# Antibody mutations against a Rufibacter STAS/SEC14 domain-containing protein

The target is a STAS/SEC14 domain-containing protein from Rufibacter, possibly just one domain of it.

Target sequence: MDPVETESFKVLLNESHQIGILIWKREISLEECQQGLRELFYLLDEHELGKCLIDTNHRGELSSEAEEWEISLLQNDKLTFKAKELHIALLMSEEKYQKMIHDYSLDRVCKYNLPIKINYFTHNEEAMDWLIHEPPVNSK

Starting antibody Fv, with heavy and light chains each numbered sequentially: VH: QVQLVQSGAEVKKPGASVKVSCKAFGYTVTDYGMHWVRQAPGQGLEWVGWITFADGYTKYAQKFQGRVTMTRDTSISTAYMELSRLRSDDTAVYYCARGEPQNFHPTLDVWGQGTMVTVSS VL: DIQMTQSPSSVSASVGDRVTIACRASQDIYNQLNWYQQRPGKAPQLLIYAADRLESGVPSRFSGSGSGTDFTLTINSLQPEDFATYYCQQGDFYSSTFGGGTKLEIK

Every structure and outcome here reflects a prediction model's view of the interface, not a laboratory measurement.

## 1. Heavy Thr52 to Leu and heavy Gln102 to Phe

Once heavy Thr52 to Leu and heavy Gln102 to Phe are made, the antibody is predicted to bind more loosely than the starting design. In CDR-H3, Gln102 lies against target Leu37, Arg38, Phe41, Trp69 and Leu73, while Thr52 in CDR-H2 only grazes target Arg38. Phenylalanine may be too bulky, but the mutant has no reliable pose and neither mutation can be blamed alone. The start remains the running best.

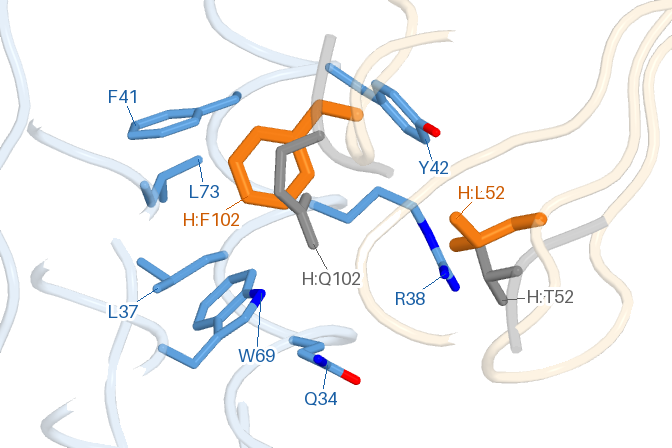
Heavy Thr52 to Leu and Gln102 to Phe near target Arg38, Phe41 and Trp69, with old side chains gray, new ones orange and target residues blue. The close-ups each come from a single predicted structure, whose polar contacts are dashed; the text follows the consensus of the predictions, so the two can differ.

## 2. Heavy Tyr57 to Trp

From what the model says, heavy Tyr57 to Trp likely diminishes binding greatly. This CDR-H2 tyrosine rests against target Arg38. The larger ring may not fit there, although the model cannot place the mutant confidently enough to tell.

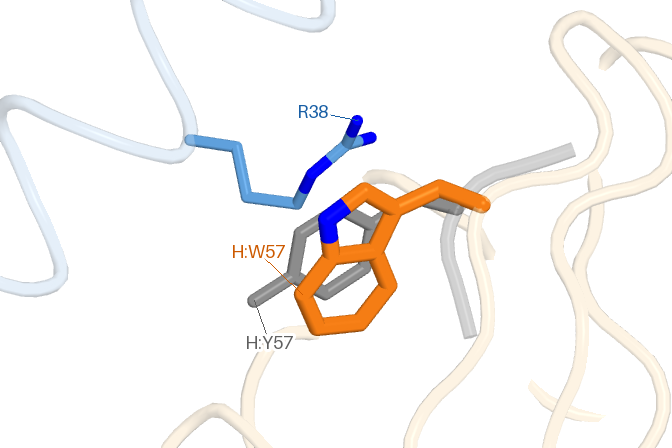
Heavy Tyr57 to Trp beside target Arg38.

## 3. Heavy Asp55 to Lys

If the antibody is given heavy Asp55 to Lys, it will likely bind far worse. In CDR-H2, Asp55 forms a salt bridge with target Arg38 and a hydrogen bond with target Gln35. The mutant's pose is uncertain, but reversing the charge plausibly turns attraction to the arginine into repulsion.

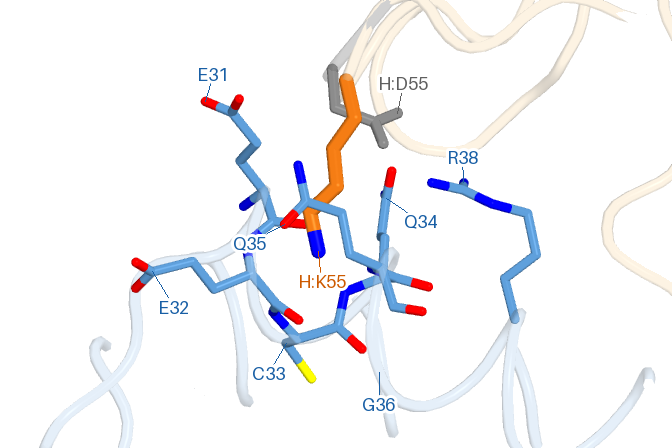
Heavy Asp55 to Lys, overlaid on the earlier pose, near target Glu31, Gln35 and Arg38.

## 4. Heavy Asn103 to Ser and light Tyr94 to Leu

For heavy Asn103 to Ser with light Tyr94 to Leu, the prediction is unfavorable. Asn103 in CDR-H3 hydrogen-bonds to the target's Thr80 and Lys78 backbone, while Tyr94 in CDR-L3 touches and hydrogen-bonds to target Tyr42. Either mutation could disturb these contacts, and no dependable pose emerges to clarify the loss.

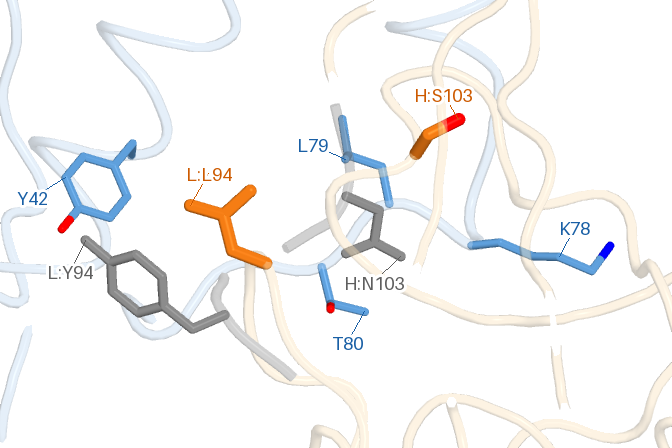
Heavy Asn103 to Ser and light Tyr94 to Leu, overlaid on the earlier pose, near target Tyr42, Lys78 and Thr80.

## 5. Heavy Pro101 to Ala

Introduced into the antibody, heavy Pro101 to Ala severely compromises predicted affinity. The proline only brushes target Arg38 and Trp69, and the mutant cannot be placed reliably, so contacts do not explain the loss. Proline restricts the backbone and may hold CDR-H3 in shape.

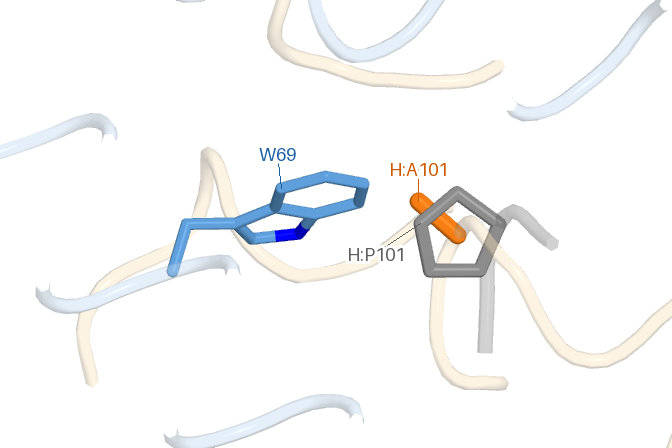
Heavy Pro101 to Ala beside target Trp69.

## 6. Heavy Gln102 to Val

Here heavy Gln102 to Val raises predicted binding greatly and becomes the running best. Valine gives up glutamine's hydrogen bonds to the target backbone at Gln34 and Arg38, but nestles against both residues and target Leu37, Phe41, Trp69 and Leu73. A compact nonpolar side chain probably suits this largely hydrophobic helical patch.

The neighbors change too. Heavy Pro101 gains packing with target Gln34 and Trp69 and a backbone hydrogen bond to target Arg38, while heavy Phe104 loses its hold on target Phe41 and Tyr42.

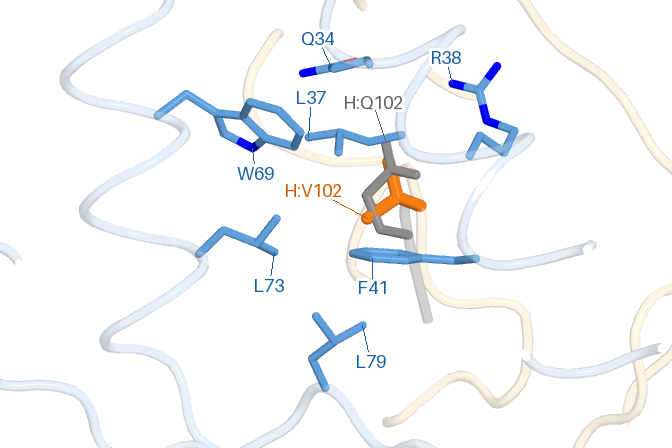
Heavy Gln102 to Val among target Leu37, Phe41, Trp69 and Leu73.

## 7. Heavy Asn103 to Met

Once heavy Asn103 to Met is made, the antibody is expected to bind about as before, so the running best keeps asparagine. Methionine makes no lasting target contact, whereas asparagine touches target Leu79 and hydrogen-bonds to the target's Lys78 backbone. Those contacts therefore seem dispensable in this background.

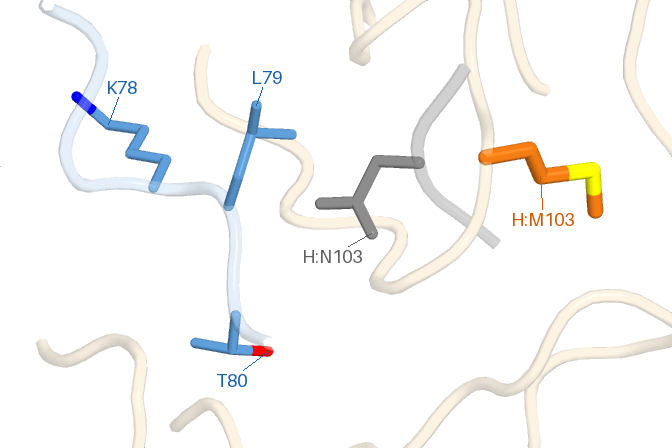
Heavy Asn103 to Met near target Lys78, Leu79 and Thr80.

## 8. Heavy Asp31 to Ser

According to the model, heavy Asp31 to Ser likely has little effect on binding, and it is not kept. In CDR-H1, Asp31 meets target Trp69 through packing and a backbone hydrogen bond. Serine only skims target Gln34 and Trp69, suggesting that aspartate's contacts contribute little.

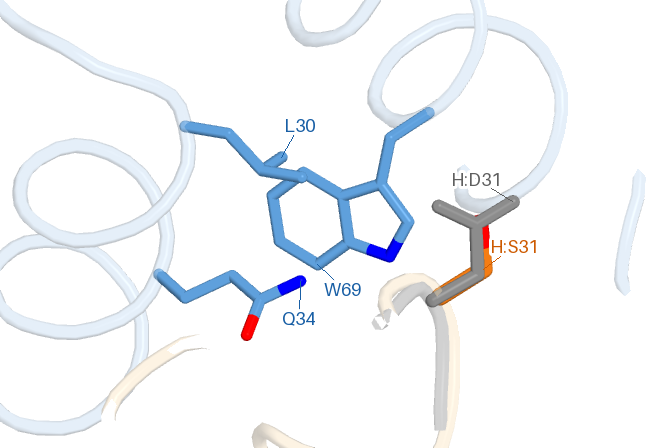
Heavy Asp31 to Ser near target Leu30, Gln34 and Trp69.

## 9. Heavy Phe104 to Trp and light Phe93 to Leu

Given heavy Phe104 to Trp and light Phe93 to Leu, the antibody is predicted to bind better, and both join the running best. In CDR-H3, Phe104 has no stable contact, whereas tryptophan reaches target Arg38, Phe41 and Tyr42 and hydrogen-bonds to that arginine's backbone. In CDR-L3, leucine loses phenylalanine's contact with target Tyr42. Tryptophan's reach could help, as could the room left by leucine, so the credit belongs to the pair.

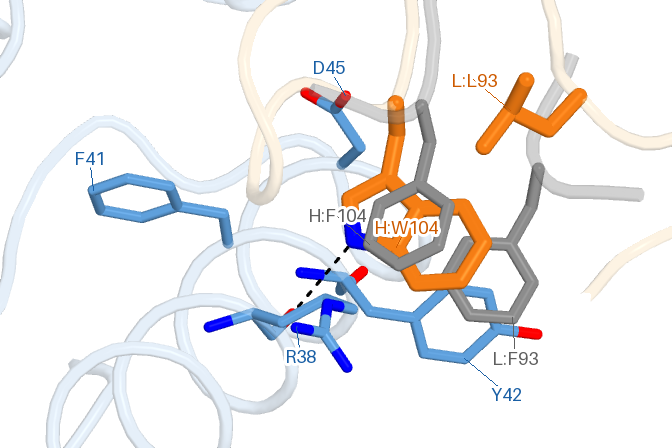
Heavy Phe104 to Trp and light Phe93 to Leu near target Arg38, Phe41 and Tyr42.

## 10. Heavy Asp31 to Asn

For heavy Asp31 to Asn, the prediction is essentially no effect, and the running best stands. Asparagine preserves the packing and backbone hydrogen bond with target Trp69. As with serine, the negative charge appears unnecessary.

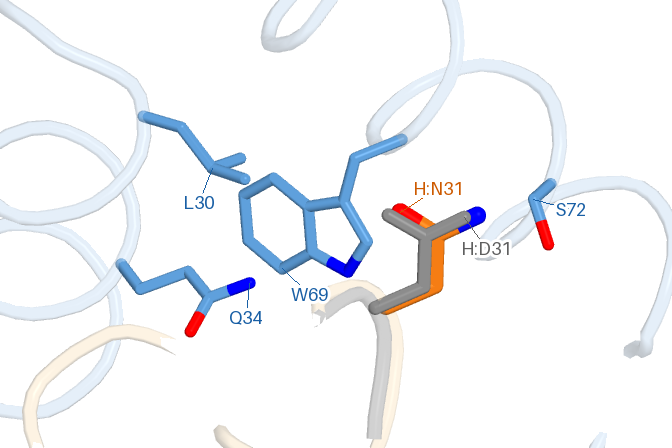
Heavy Asp31 to Asn near target Gln34, Trp69 and Ser72.

## 11. Heavy Trp104 to Pro

Introduced into the antibody, heavy Trp104 to Pro improves predicted affinity and is carried forward. Proline touches target Phe41 and Asp45, giving up tryptophan's contacts with target Arg38 and Tyr42. Light Leu93 now reaches that tyrosine, and light Asp92 gains a salt bridge to target Lys82, despite approaching the like-charged target Asp45. The small, rigid ring may steady CDR-H3 and let CDR-L3 settle closer.

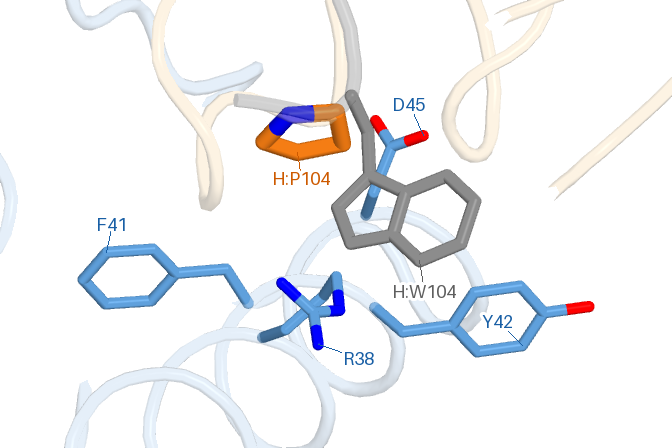
Heavy Trp104 to Pro near target Phe41, Tyr42 and Asp45.

## 12. Heavy His105 to Tyr

Here heavy His105 to Tyr lowers predicted binding. This CDR-H3 histidine hydrogen-bonds to target Asp45 and to both the side chain and backbone of target Thr80. Tyrosine holds only Asp45, and light Asp92 loses its salt bridge to target Lys82. The longer side chain may be unable to bridge the target's helix and loop.

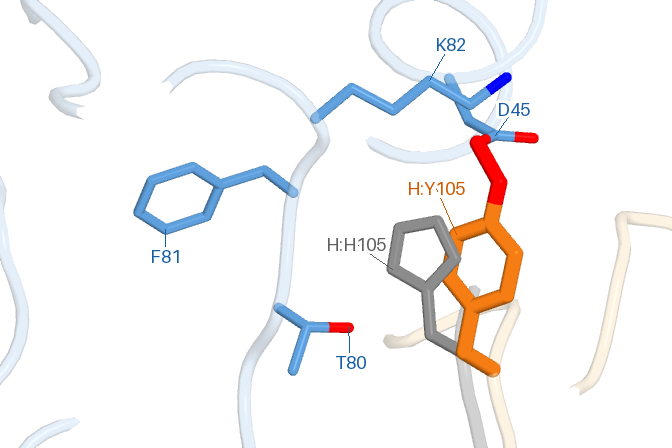
Heavy His105 to Tyr near target Asp45, Thr80 and Lys82.

## 13. Light Tyr49 to Arg

Once light Tyr49 to Arg is made, the antibody is predicted to bind far more loosely. This framework tyrosine lies against target Asp77 and Lys78 and hydrogen-bonds to the aspartate. Arginine loses those contacts and brings a positive charge near the lysine, probably adding repulsion.

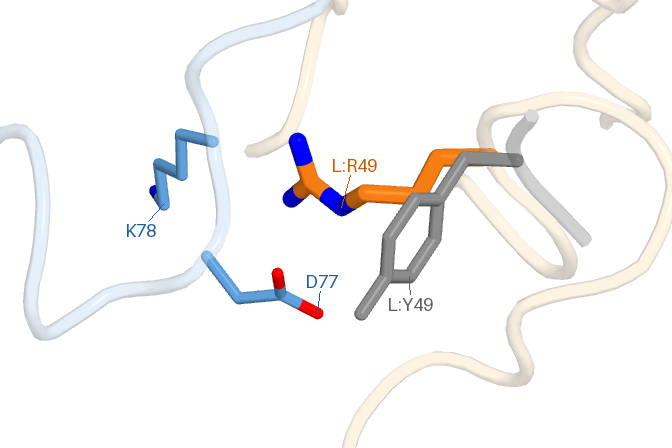
Light Tyr49 to Arg beside target Asp77 and Lys78.

## 14. Light Tyr49 to Asp

From what the model says, light Tyr49 to Asp likely diminishes binding sharply. Aspartate forms a salt bridge with target Lys78 but loses target Asp77, and contacts in CDR-H3 and CDR-L3 also disappear. Since both charges fare badly, tyrosine's ring and hydroxyl probably matter more than charge pairing.

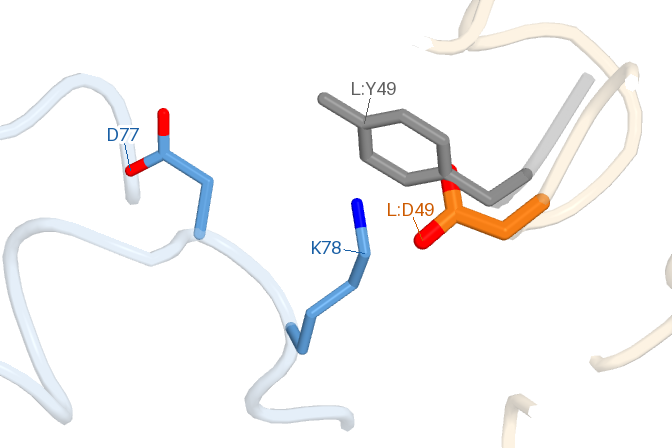
Light Tyr49 to Asp beside target Asp77 and Lys78.

## 15. Heavy His105 to Leu

If the antibody is given heavy His105 to Leu, it is expected to bind worse. Leucine touches target Thr80 but cannot make histidine's side-chain hydrogen bonds. As with tyrosine, light Asp92 loses its salt bridge and light Leu93 its backbone hydrogen bond to target Asp45, suggesting that histidine helps organize this region.

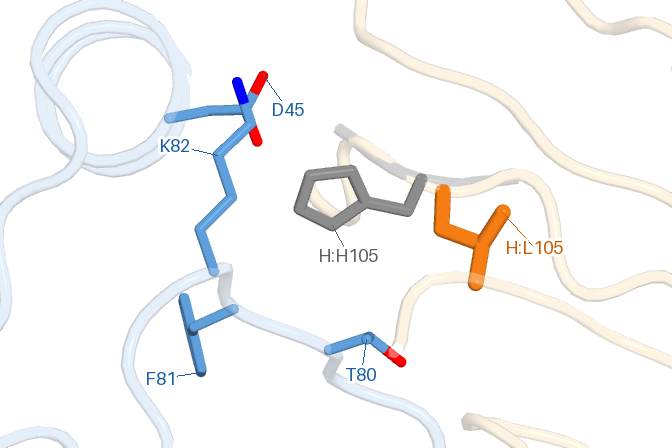
Heavy His105 to Leu near target Asp45, Thr80 and Lys82.

## 16. Light Arg53 to Pro

For light Arg53 to Pro, the predicted effect is about neutral, and arginine stays. In the running best this CDR-L2 residue only grazes target Asp77 and Pro115, and proline makes no persistent contact. There seems little to lose here.

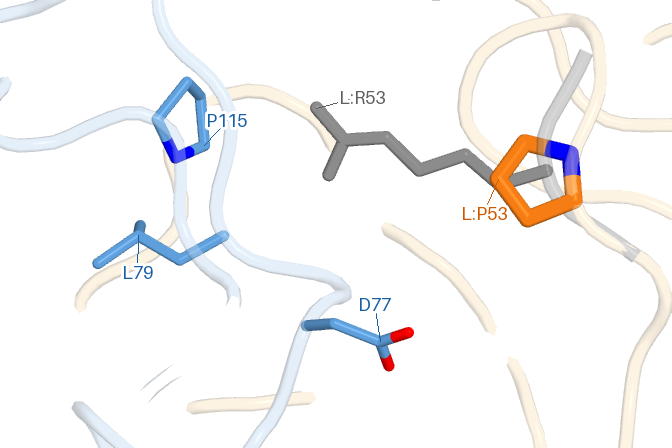
Light Arg53 to Pro near target Asp77, Leu79 and Pro115.

## 17. Heavy Asn103 to Ile

Introduced into the antibody, heavy Asn103 to Ile compromises predicted affinity and is not kept. Isoleucine contacts target Phe41 and Leu79 but loses the hydrogen bond to the target's Lys78 backbone. Methionine loses that bond without penalty, so isoleucine's branching close to the backbone may be the difficulty.

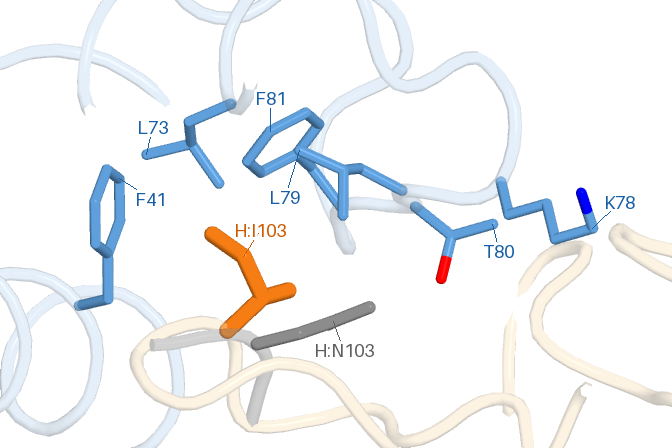
Heavy Asn103 to Ile near target Phe41, Lys78 and Leu79.

## The overall best design

The best design is mutant 11, predicted to bind far better than the start and modelled with a confident interface. It differs from the start by heavy Gln102 to Val, heavy Phe104 to Pro and light Phe93 to Leu.

Final sequence: VH: QVQLVQSGAEVKKPGASVKVSCKAFGYTVTDYGMHWVRQAPGQGLEWVGWITFADGYTKYAQKFQGRVTMTRDTSISTAYMELSRLRSDDTAVYYCARGEPVNPHPTLDVWGQGTMVTVSS VL: DIQMTQSPSSVSASVGDRVTIACRASQDIYNQLNWYQQRPGKAPQLLIYAADRLESGVPSRFSGSGSGTDFTLTINSLQPEDFATYYCQQGDLYSSTFGGGTKLEIK

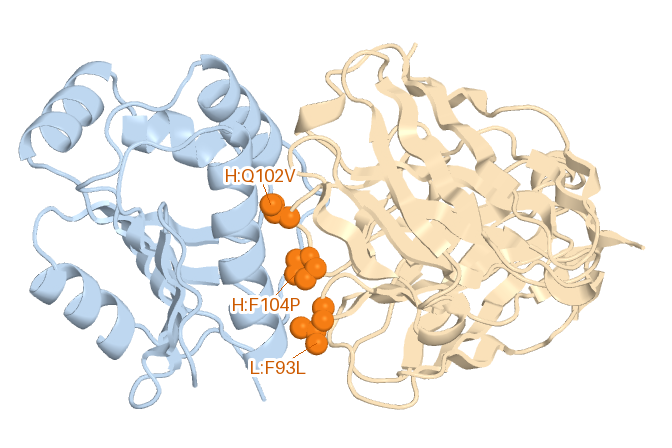
The final complex, with the target pale blue, the antibody pale orange and side chains that differ from the start as orange spheres.

## What this target wants from a binder

The predictions favor a compact, probably rigid CDR-H3. Heavy 102 prefers a small hydrophobic residue, valine, against target Leu37, Phe41, Trp69 and Leu73. Proline suits heavy 101 and 104, and histidine at heavy 105 links target Asp45 and Thr80.

Around this core, they favor acidic heavy Asp55 and aromatic heavy Tyr57 beside target Arg38, and light Tyr49 against target Asp77 and Lys78. Light Leu93 sits against target Tyr42, though its contribution is never isolated. Heavy 31 and light 53 tolerate the substitutions tried.

The predictions argue against lysine at heavy 55, tryptophan at heavy 57, alanine at heavy 101, isoleucine at heavy 103, tyrosine or leucine at heavy 105, and either charge at light 49.